The target was threonylcarbamoyl-AMP synthase from Shewanella amazonensis.

Target sequence: MLQVTPSQISGIIESGGVVAYPTEAVYGLGCDPDNDTAIQKLLAVKQRPWEKGLILIASSFDQLKPYIDLSRVTEAQLQAAFDKWPGPFTFVIPAKADVSPMLRGCFDTIAVRVSAHQDVRAMCYACQKPLVSTSANLAGEQPALTLAEVQTQLGDKIDAVVLGALGQSCQPSTIIDIQTGHIFRQG

Starting nanobody, numbered sequentially along the chain: EVQLVESGGGLVQPGGSLRLSCAASGFLFRFYSMSWVRQAPGKGLEWVATIFSEDGSTDYVDSVQGRFTISRDNAKKSLYLQMNSLRAEDTAVYYCARIIYNPRRRRFDIDKRGQGTLVTVSS

A model of the two together, with the target as the first chain:
Amino acid sequence: MLQVTPSQISGIIESGGVVAYPTEAVYGLGCDPDNDTAIQKLLAVKQRPWEKGLILIASSFDQLKPYIDLSRVTEAQLQAAFDKWPGPFTFVIPAKADVSPMLRGCFDTIAVRVSAHQDVRAMCYACQKPLVSTSANLAGEQPALTLAEVQTQLGDKIDAVVLGALGQSCQPSTIIDIQTGHIFRQG
Amino acid sequence: EVQLVESGGGLVQPGGSLRLSCAASGFLFRFYSMSWVRQAPGKGLEWVATIFSEDGSTDYVDSVQGRFTISRDNAKKSLYLQMNSLRAEDTAVYYCARIIYNPRRRRFDIDKRGQGTLVTVSS
Repeated sequence: MLQVTPSQISGIIESGGVVAYPTEAVYGLGCDPDNDTAIQKLLAVKQRPWEKGLILIASSFDQLKPYIDLSRVTEAQLQAAFDKWPGPFTFVIPAKADVSPMLRGCFDTIAVRVSAHQDVRAMCYACQKPLVSTSANLAGEQPALTLAEVQTQLGDKIDAVVLGALGQSCQPSTIIDIQTGHIFRQG
Repeated sequence: EVQLVESGGGLVQPGGSLRLSCAASGFLFRFYSMSWVRQAPGKGLEWVATIFSEDGSTDYVDSVQGRFTISRDNAKKSLYLQMNSLRAEDTAVYYCARIIYNPRRRRFDIDKRGQGTLVTVSS
């Protein structure tokens, strides 16, 4: 497992690598959202069924727009997301039809977030694309909170860890359905 | 139906000013980054300026930096280009463009553009 800065991660992502990185509350695990082989590798590490889908985390809404079907969203619904972003809020939004099932799961929606976390933003900027996001843990284990925990739990299963600090949150992001306002998870 | 309709072009002397407008309809204008692009006679398309939807930040090609200002009015669903200190080399058809990020190419692509408005800078 390599230890890298946010600006050094783009080559690893382009090569289909699976990486751990600090987020607001816990370490996240991510890869290239446009590389199904990389997503399958990430899912295997977590023993996560593809049907559950994954979150995209980005530095800007422009990075997320290619994955989203805005024709199925009203201006008021989208404004509600913009009132929360950048921030620890994930919205479940209608997905474009060509978004990989490995990413959206068995749903016609996709979970997305524009992060305020400095290192997450730096990584997405360096990669010039969003990243897959899920908690950095093996199945049944707690999410890693430190570099040492990432090394212990995941060090022989992933390609890199991004150096940095967790954010100020004690909780994972709030997850909201953009069309209904239903809260799937209160952060 | 997505439509972009440019206006405000015309003949102007070197050193003069023009303000281009673009009326947008058929999409959630507020949430799209927008660009002006131009095509000089016998040349390909050249990117001129972008205004980003999320934070309203702007970016310009070096040759127009300091002379042109891109702006938008989300309530009127309109995009503008204020062109000052015009030069003969600015002569082109100017297009309003809706852009979408292409993560595979790591650049913005033009998703939709209008018919254009002609700007001629000549004595």

All structures described here were generated by computer, and the effects on binding were predicted from them rather than measured.

The first design changed P to T at position 103, in the nanobody's CDR3, where the proline had rested against target residues P66, Y67 and K129. The mutation was predicted to improve binding, and this design became the current lead. T103 stayed against Y67 and K129 and formed hydrogen bonds to the target's D34 and Y67, while the neighboring binder residue R104 gained one to the D34 backbone. The likely advantage was a small side chain whose hydroxyl could pair with polar groups that a proline ring cannot satisfy.

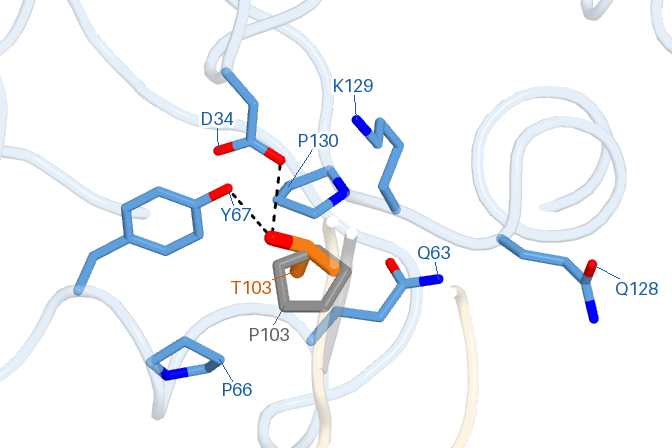
P to T at position 103, with the old side chain in gray, the new one in orange and target residues, including D34, P66, Y67 and K129, in blue. Here and below, any dashes link polar atoms that lie close in one sampled model; a bond that most other predictions lack is treated as absent in the text.

The next design combined E to Q at position 54, in CDR2, with Y to H at position 101, in CDR3. E54 had touched the target's S60, F61 and F82 and hydrogen bonded to the F61 backbone. Y101 had lain against target Q63 and Q128, bonding to the backbone of the latter. Predicted affinity was essentially unchanged, so the current lead stayed. Both replacements kept their backbone hydrogen bonds, which suggested that these bonds mattered more than the charge at 54 or the exact ring at 101.

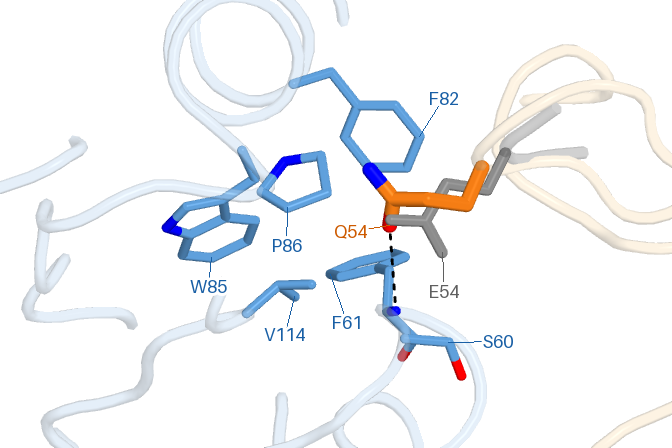
E to Q at position 54, near target residues S60, F61 and F82.

Two adjacent CDR3 mutations followed, N to D at position 102 and T to Y at position 103. N102 had made no consistent contact with the target, whereas T103 had hydrogen bonded to its D34 and Y67. This design was predicted to bind far worse and was dropped. It could not be placed reliably on the target, leaving no new contacts to interpret. Tyrosine may have been too bulky, or the added negative charge unwelcome near target D34, but the two effects were not separated.

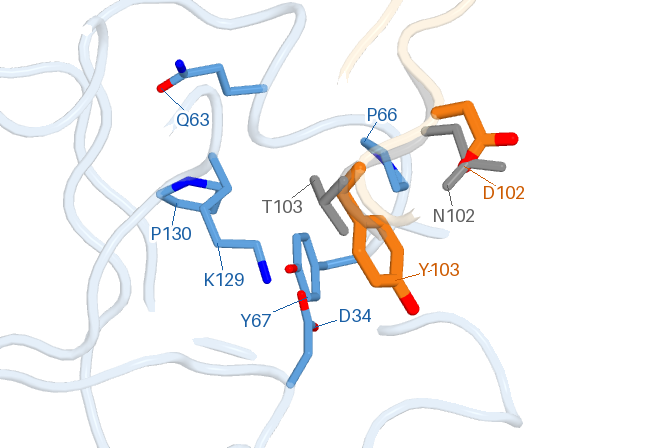
N to D at position 102 and T to Y at position 103, with target D34, P66, Y67 and K129.

Another design changed F to Y at position 108, adding a hydroxyl to a CDR3 ring that had leaned on target D62. Predicted affinity decreased, and phenylalanine was retained. Y108 kept the contact and added a hydrogen bond to D62, but in CDR1 the binder's R30 and F31 lost touch with target E75, as did its Y32 with target K65. Accommodating the hydroxyl may have shifted the nanobody at a cost greater than the new bond repaid.

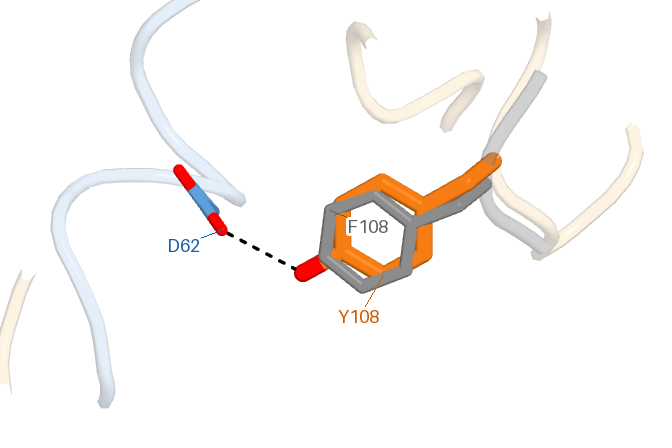
F to Y at position 108, beside target D62.

Y to Q at position 101 was then paired with R to T at position 106, both in CDR3. Y101 had contacted target Q63 and Q128, and R106 had touched Q128 and formed a salt bridge with target E14. Together the mutations were predicted to impair binding severely, and neither was kept. No dependable bound arrangement emerged. Loss of the ring, the salt bridge or both could have been responsible, and this design alone could not distinguish them.

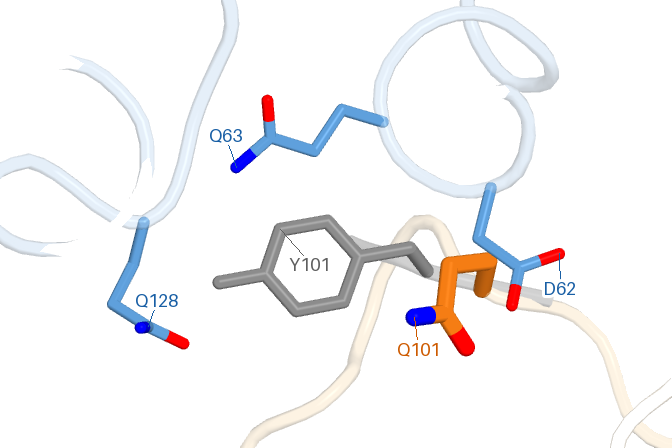
Y to Q at position 101, with target D62, Q63 and Q128.

A single mutation, E to D at position 54, shortened the acidic side chain that had reached target S60, F61 and F82. The design was predicted to bind slightly better and became the current lead, now carrying D54 and T103. Aspartate preserved the hydrogen bond to the F61 backbone but no longer touched F82. The binder's R30 moved onto F82, leaving target E75 and Q79, and its Y101 gained contact with target D62. The shorter side chain may have allowed a closer fit, perhaps partly offset by its nearness to the like charge of D62.

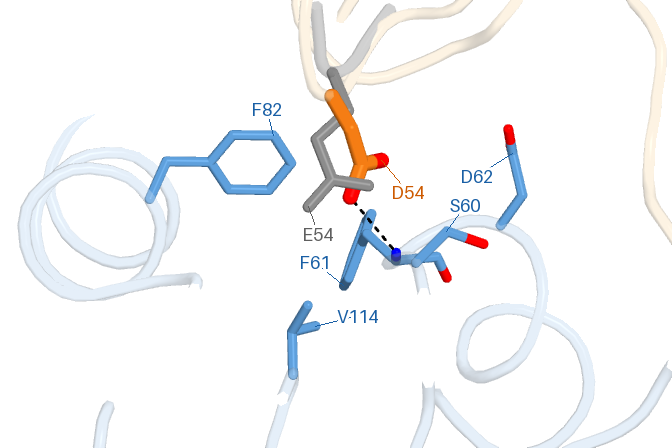
E to D at position 54, among target residues S60, F61, D62 and F82.

The same site was changed again, D to P at position 54, replacing the aspartate that had met target S60 and bonded to the F61 backbone. Predicted affinity fell, so D54 stayed. Proline touched only target F82, and the binder's R30 left that residue for a salt bridge with target E75. The probable cost was the missing backbone hydrogen bond, which glutamate, glutamine and aspartate had all supplied, though proline might also have strained the loop.

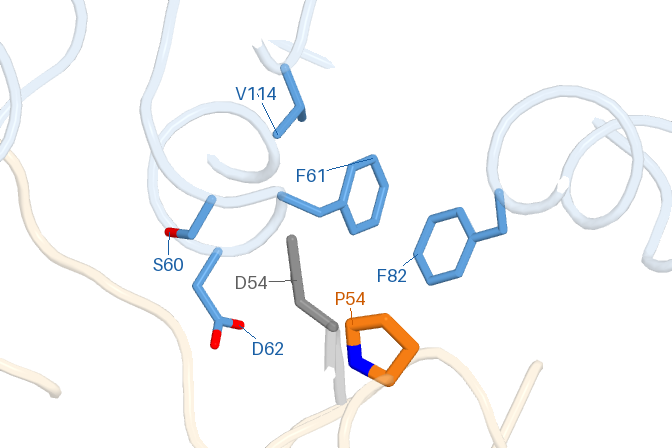
D to P at position 54, with target S60, F61, D62 and F82.

Elsewhere in CDR2 came F to Y at position 52, where the phenylalanine had only grazed target D62. The design was predicted to bind about as well as the current lead and was not adopted. Tyrosine made the same marginal contact, so its hydroxyl apparently found nothing to engage or obstruct.

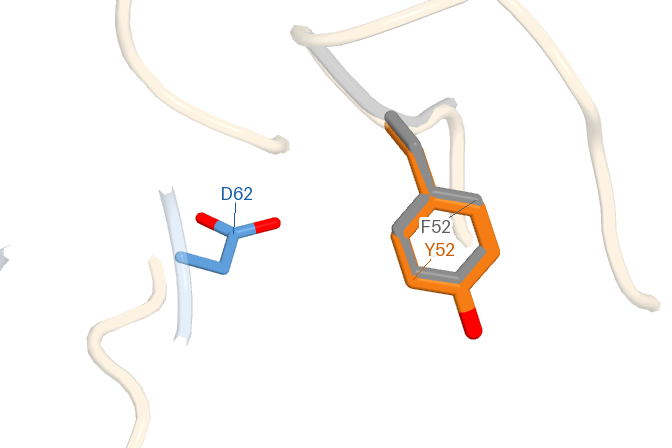
F to Y at position 52, shown with target D62.

In CDR1, R to F at position 30 replaced an arginine that had lain against target F82. A large decrease in predicted affinity followed, and the arginine was kept. The modelled placement was too uncertain for its contacts to explain the loss. An aromatic partner for F82 was chemically plausible, but this position may have needed a flexible, polar or positively charged side chain.

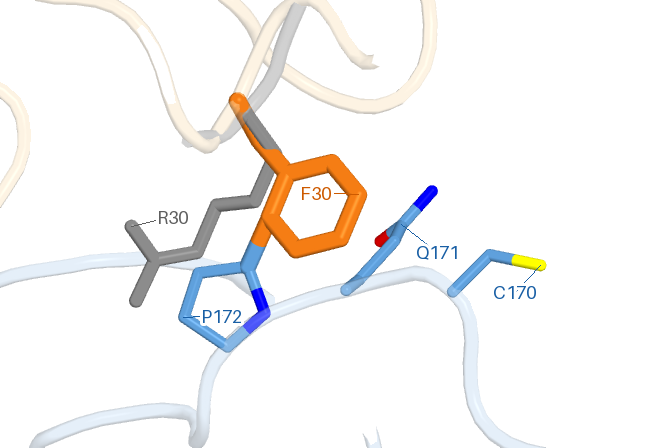
R to F at position 30, with the old binder laid onto the new pose and target C170, Q171 and P172 drawn.

The next mutation was Y to K at position 101. In the current lead, this tyrosine had covered target D62, Q63 and Q128 and hydrogen bonded to the Q128 backbone. Lysine was predicted to impair binding greatly and was rejected. No well-defined complex was obtained, despite the possible attraction to D62. Since histidine had been tolerated in an earlier pair, a reasonable inference was that the site favored a flat ring bearing a hydrogen-bonding group.

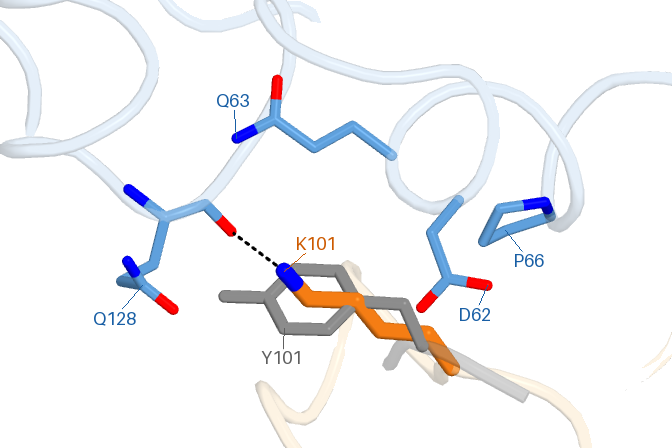
Y to K at position 101, near target D62, Q63, P66 and Q128.

L to K at position 28, in CDR1, was tried together with S to T at position 53, in CDR2. L28 had contacted target E75, while S53 had only brushed target D62, K65 and F82. Predicted affinity increased slightly, and both mutations were carried into the current lead. K28 extended along the target's T74, E75 and L78 and hydrogen bonded to the backbone at L70 and V73, whereas T53 remained at the fringe. Lysine suits such a site because its long chain can cover surface while its amino group reaches backbone carbonyls. The contacts pointed toward K28, but neither mutation was tested alone.

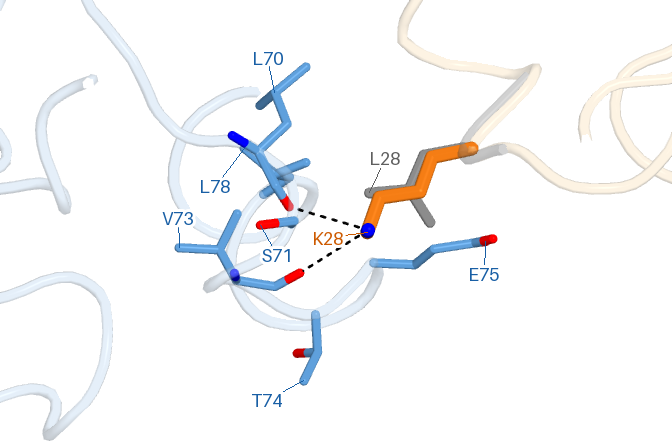
L to K at position 28, alongside target L70, V73, T74, E75 and L78.

The following design combined T to E at position 53 with T to P at position 103. T53 had made faint contact with target F61, D62 and F82, and T103 had bonded to target D34 and Y67. The pair was predicted to bind much worse and was discarded. P103 lacked those hydrogen bonds, as it had at the start. E53 pressed against F61 and F82, bringing negative charge near D62, and the binder's D54 lost its bond to the F61 backbone. Both mutations plausibly contributed, in unknown proportions.

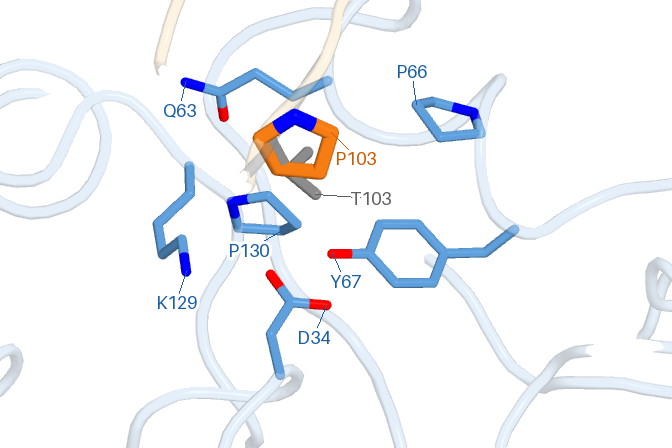
T to P at position 103, with target D34, P66, Y67 and K129.

R to T at position 106 was then tested alone. The arginine had touched target Q128 and formed a salt bridge with E14, while sitting near the positive charge of target K129. Predicted binding held steady, and the current lead kept R106. T106 retained only the Q128 contact, but the binder's T103 gained a backbone hydrogen bond to K129 and a contact with target P130. These gains and the relief of repulsion may have balanced the lost salt bridge. The result also cast suspicion on glutamine at 101 in the earlier pair, although the lead had changed since then.

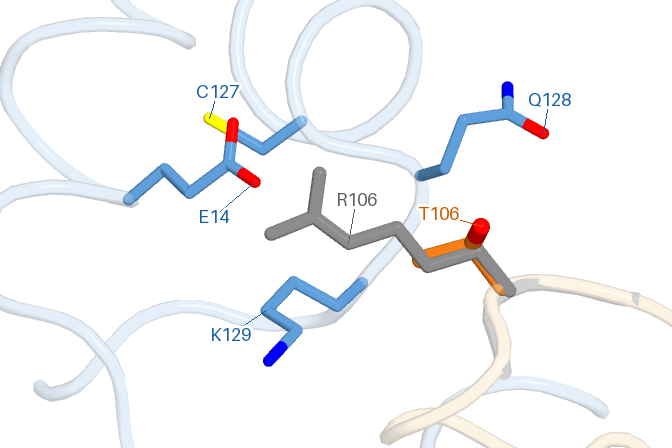
R to T at position 106, near target E14, C127, Q128 and K129.

With F to H at position 108, a smaller polar ring replaced the phenylalanine resting on target D62. The mutation was predicted to impair binding and was not kept. H108 hydrogen bonded to D62 but no longer lay snugly against it. Tyrosine and histidine had thus both added a bond to D62 while lowering predicted affinity, perhaps because that bond did not repay the cost of stripping water from the polar groups.

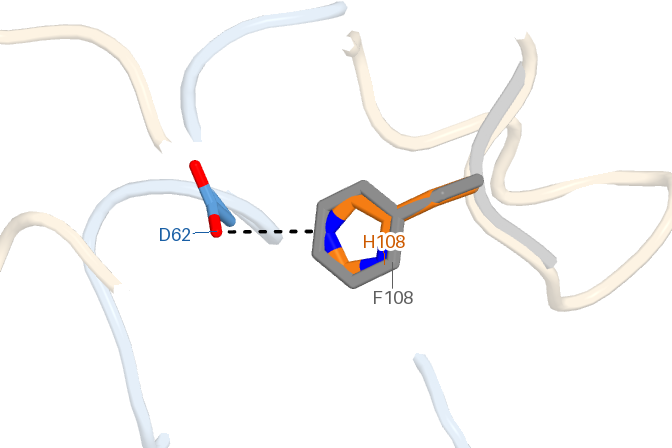
F to H at position 108, beside target D62.

R to K at position 30 exchanged the arginine contacting target F82 for another positive residue. There was no appreciable change in predicted affinity, and R30 remained. K30 hydrogen bonded to target Q79 instead of touching F82. Set beside the phenylalanine result, this suggested that a long, flexible, charged side chain mattered more here than any particular partner.

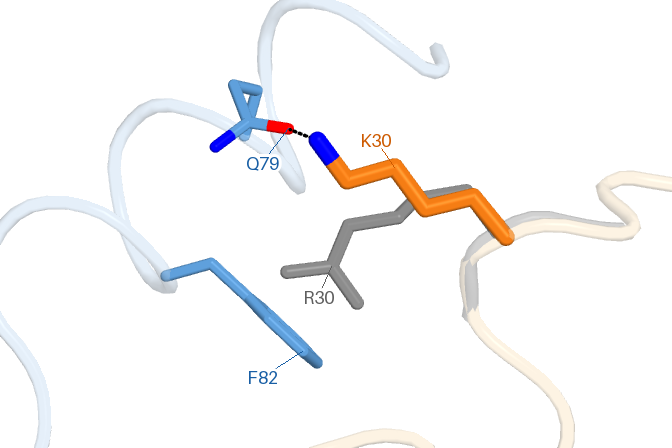
R to K at position 30, with target Q79 and F82.

The best design overall carried L to K at position 28, S to T at position 53, E to D at position 54 and P to T at position 103. It was predicted to bind far better than the starting nanobody, and its interface was modelled with confidence.

Final sequence: EVQLVESGGGLVQPGGSLRLSCAASGFKFRFYSMSWVRQAPGKGLEWVATIFTDDGSTDYVDSVQGRFTISRDNAKKSLYLQMNSLRAEDTAVYYCARIIYNTRRRRFDIDKRGQGTLVTVSS

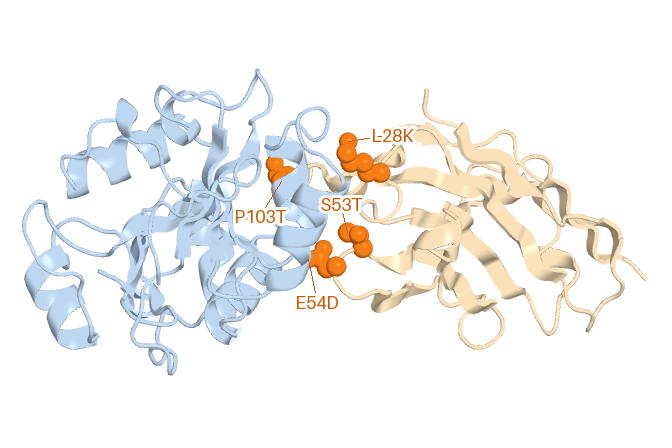
The whole final complex, with the target in pale blue, the binder in pale orange and the side chains that differ from the start as orange spheres.

Taken together, the predictions favored a binder that hydrogen bonded to the target's exposed backbone. Lysine at 28 reached target L70 and V73, aspartate at 54 reached F61, and tyrosine at 101 reached Q128, with histidine an apparent alternative there. At binder position 103 they favored threonine, small and able to bond to target D34 and Y67. They also favored a nonpolar phenylalanine at 108 and arginine or lysine at 30. The binder's F31, Y32 and S33 contacted the target from D62 to F82 in both the starting and final designs, but were never varied. Position 52 tolerated tyrosine, and the salt bridge from 106 appeared dispensable.

The predictions disfavored phenylalanine at 30, proline at 54, lysine at 101 and polar rings at 108. Proline at 103 fared worse than threonine. Acidic residues at 53 or 102, glutamine at 101 and tyrosine at 103 were also suspect, although each appeared only alongside another mutation. An added hydrogen bond to target D62 was not enough to raise predicted affinity, and the gains came from designs that left the existing backbone bonds intact.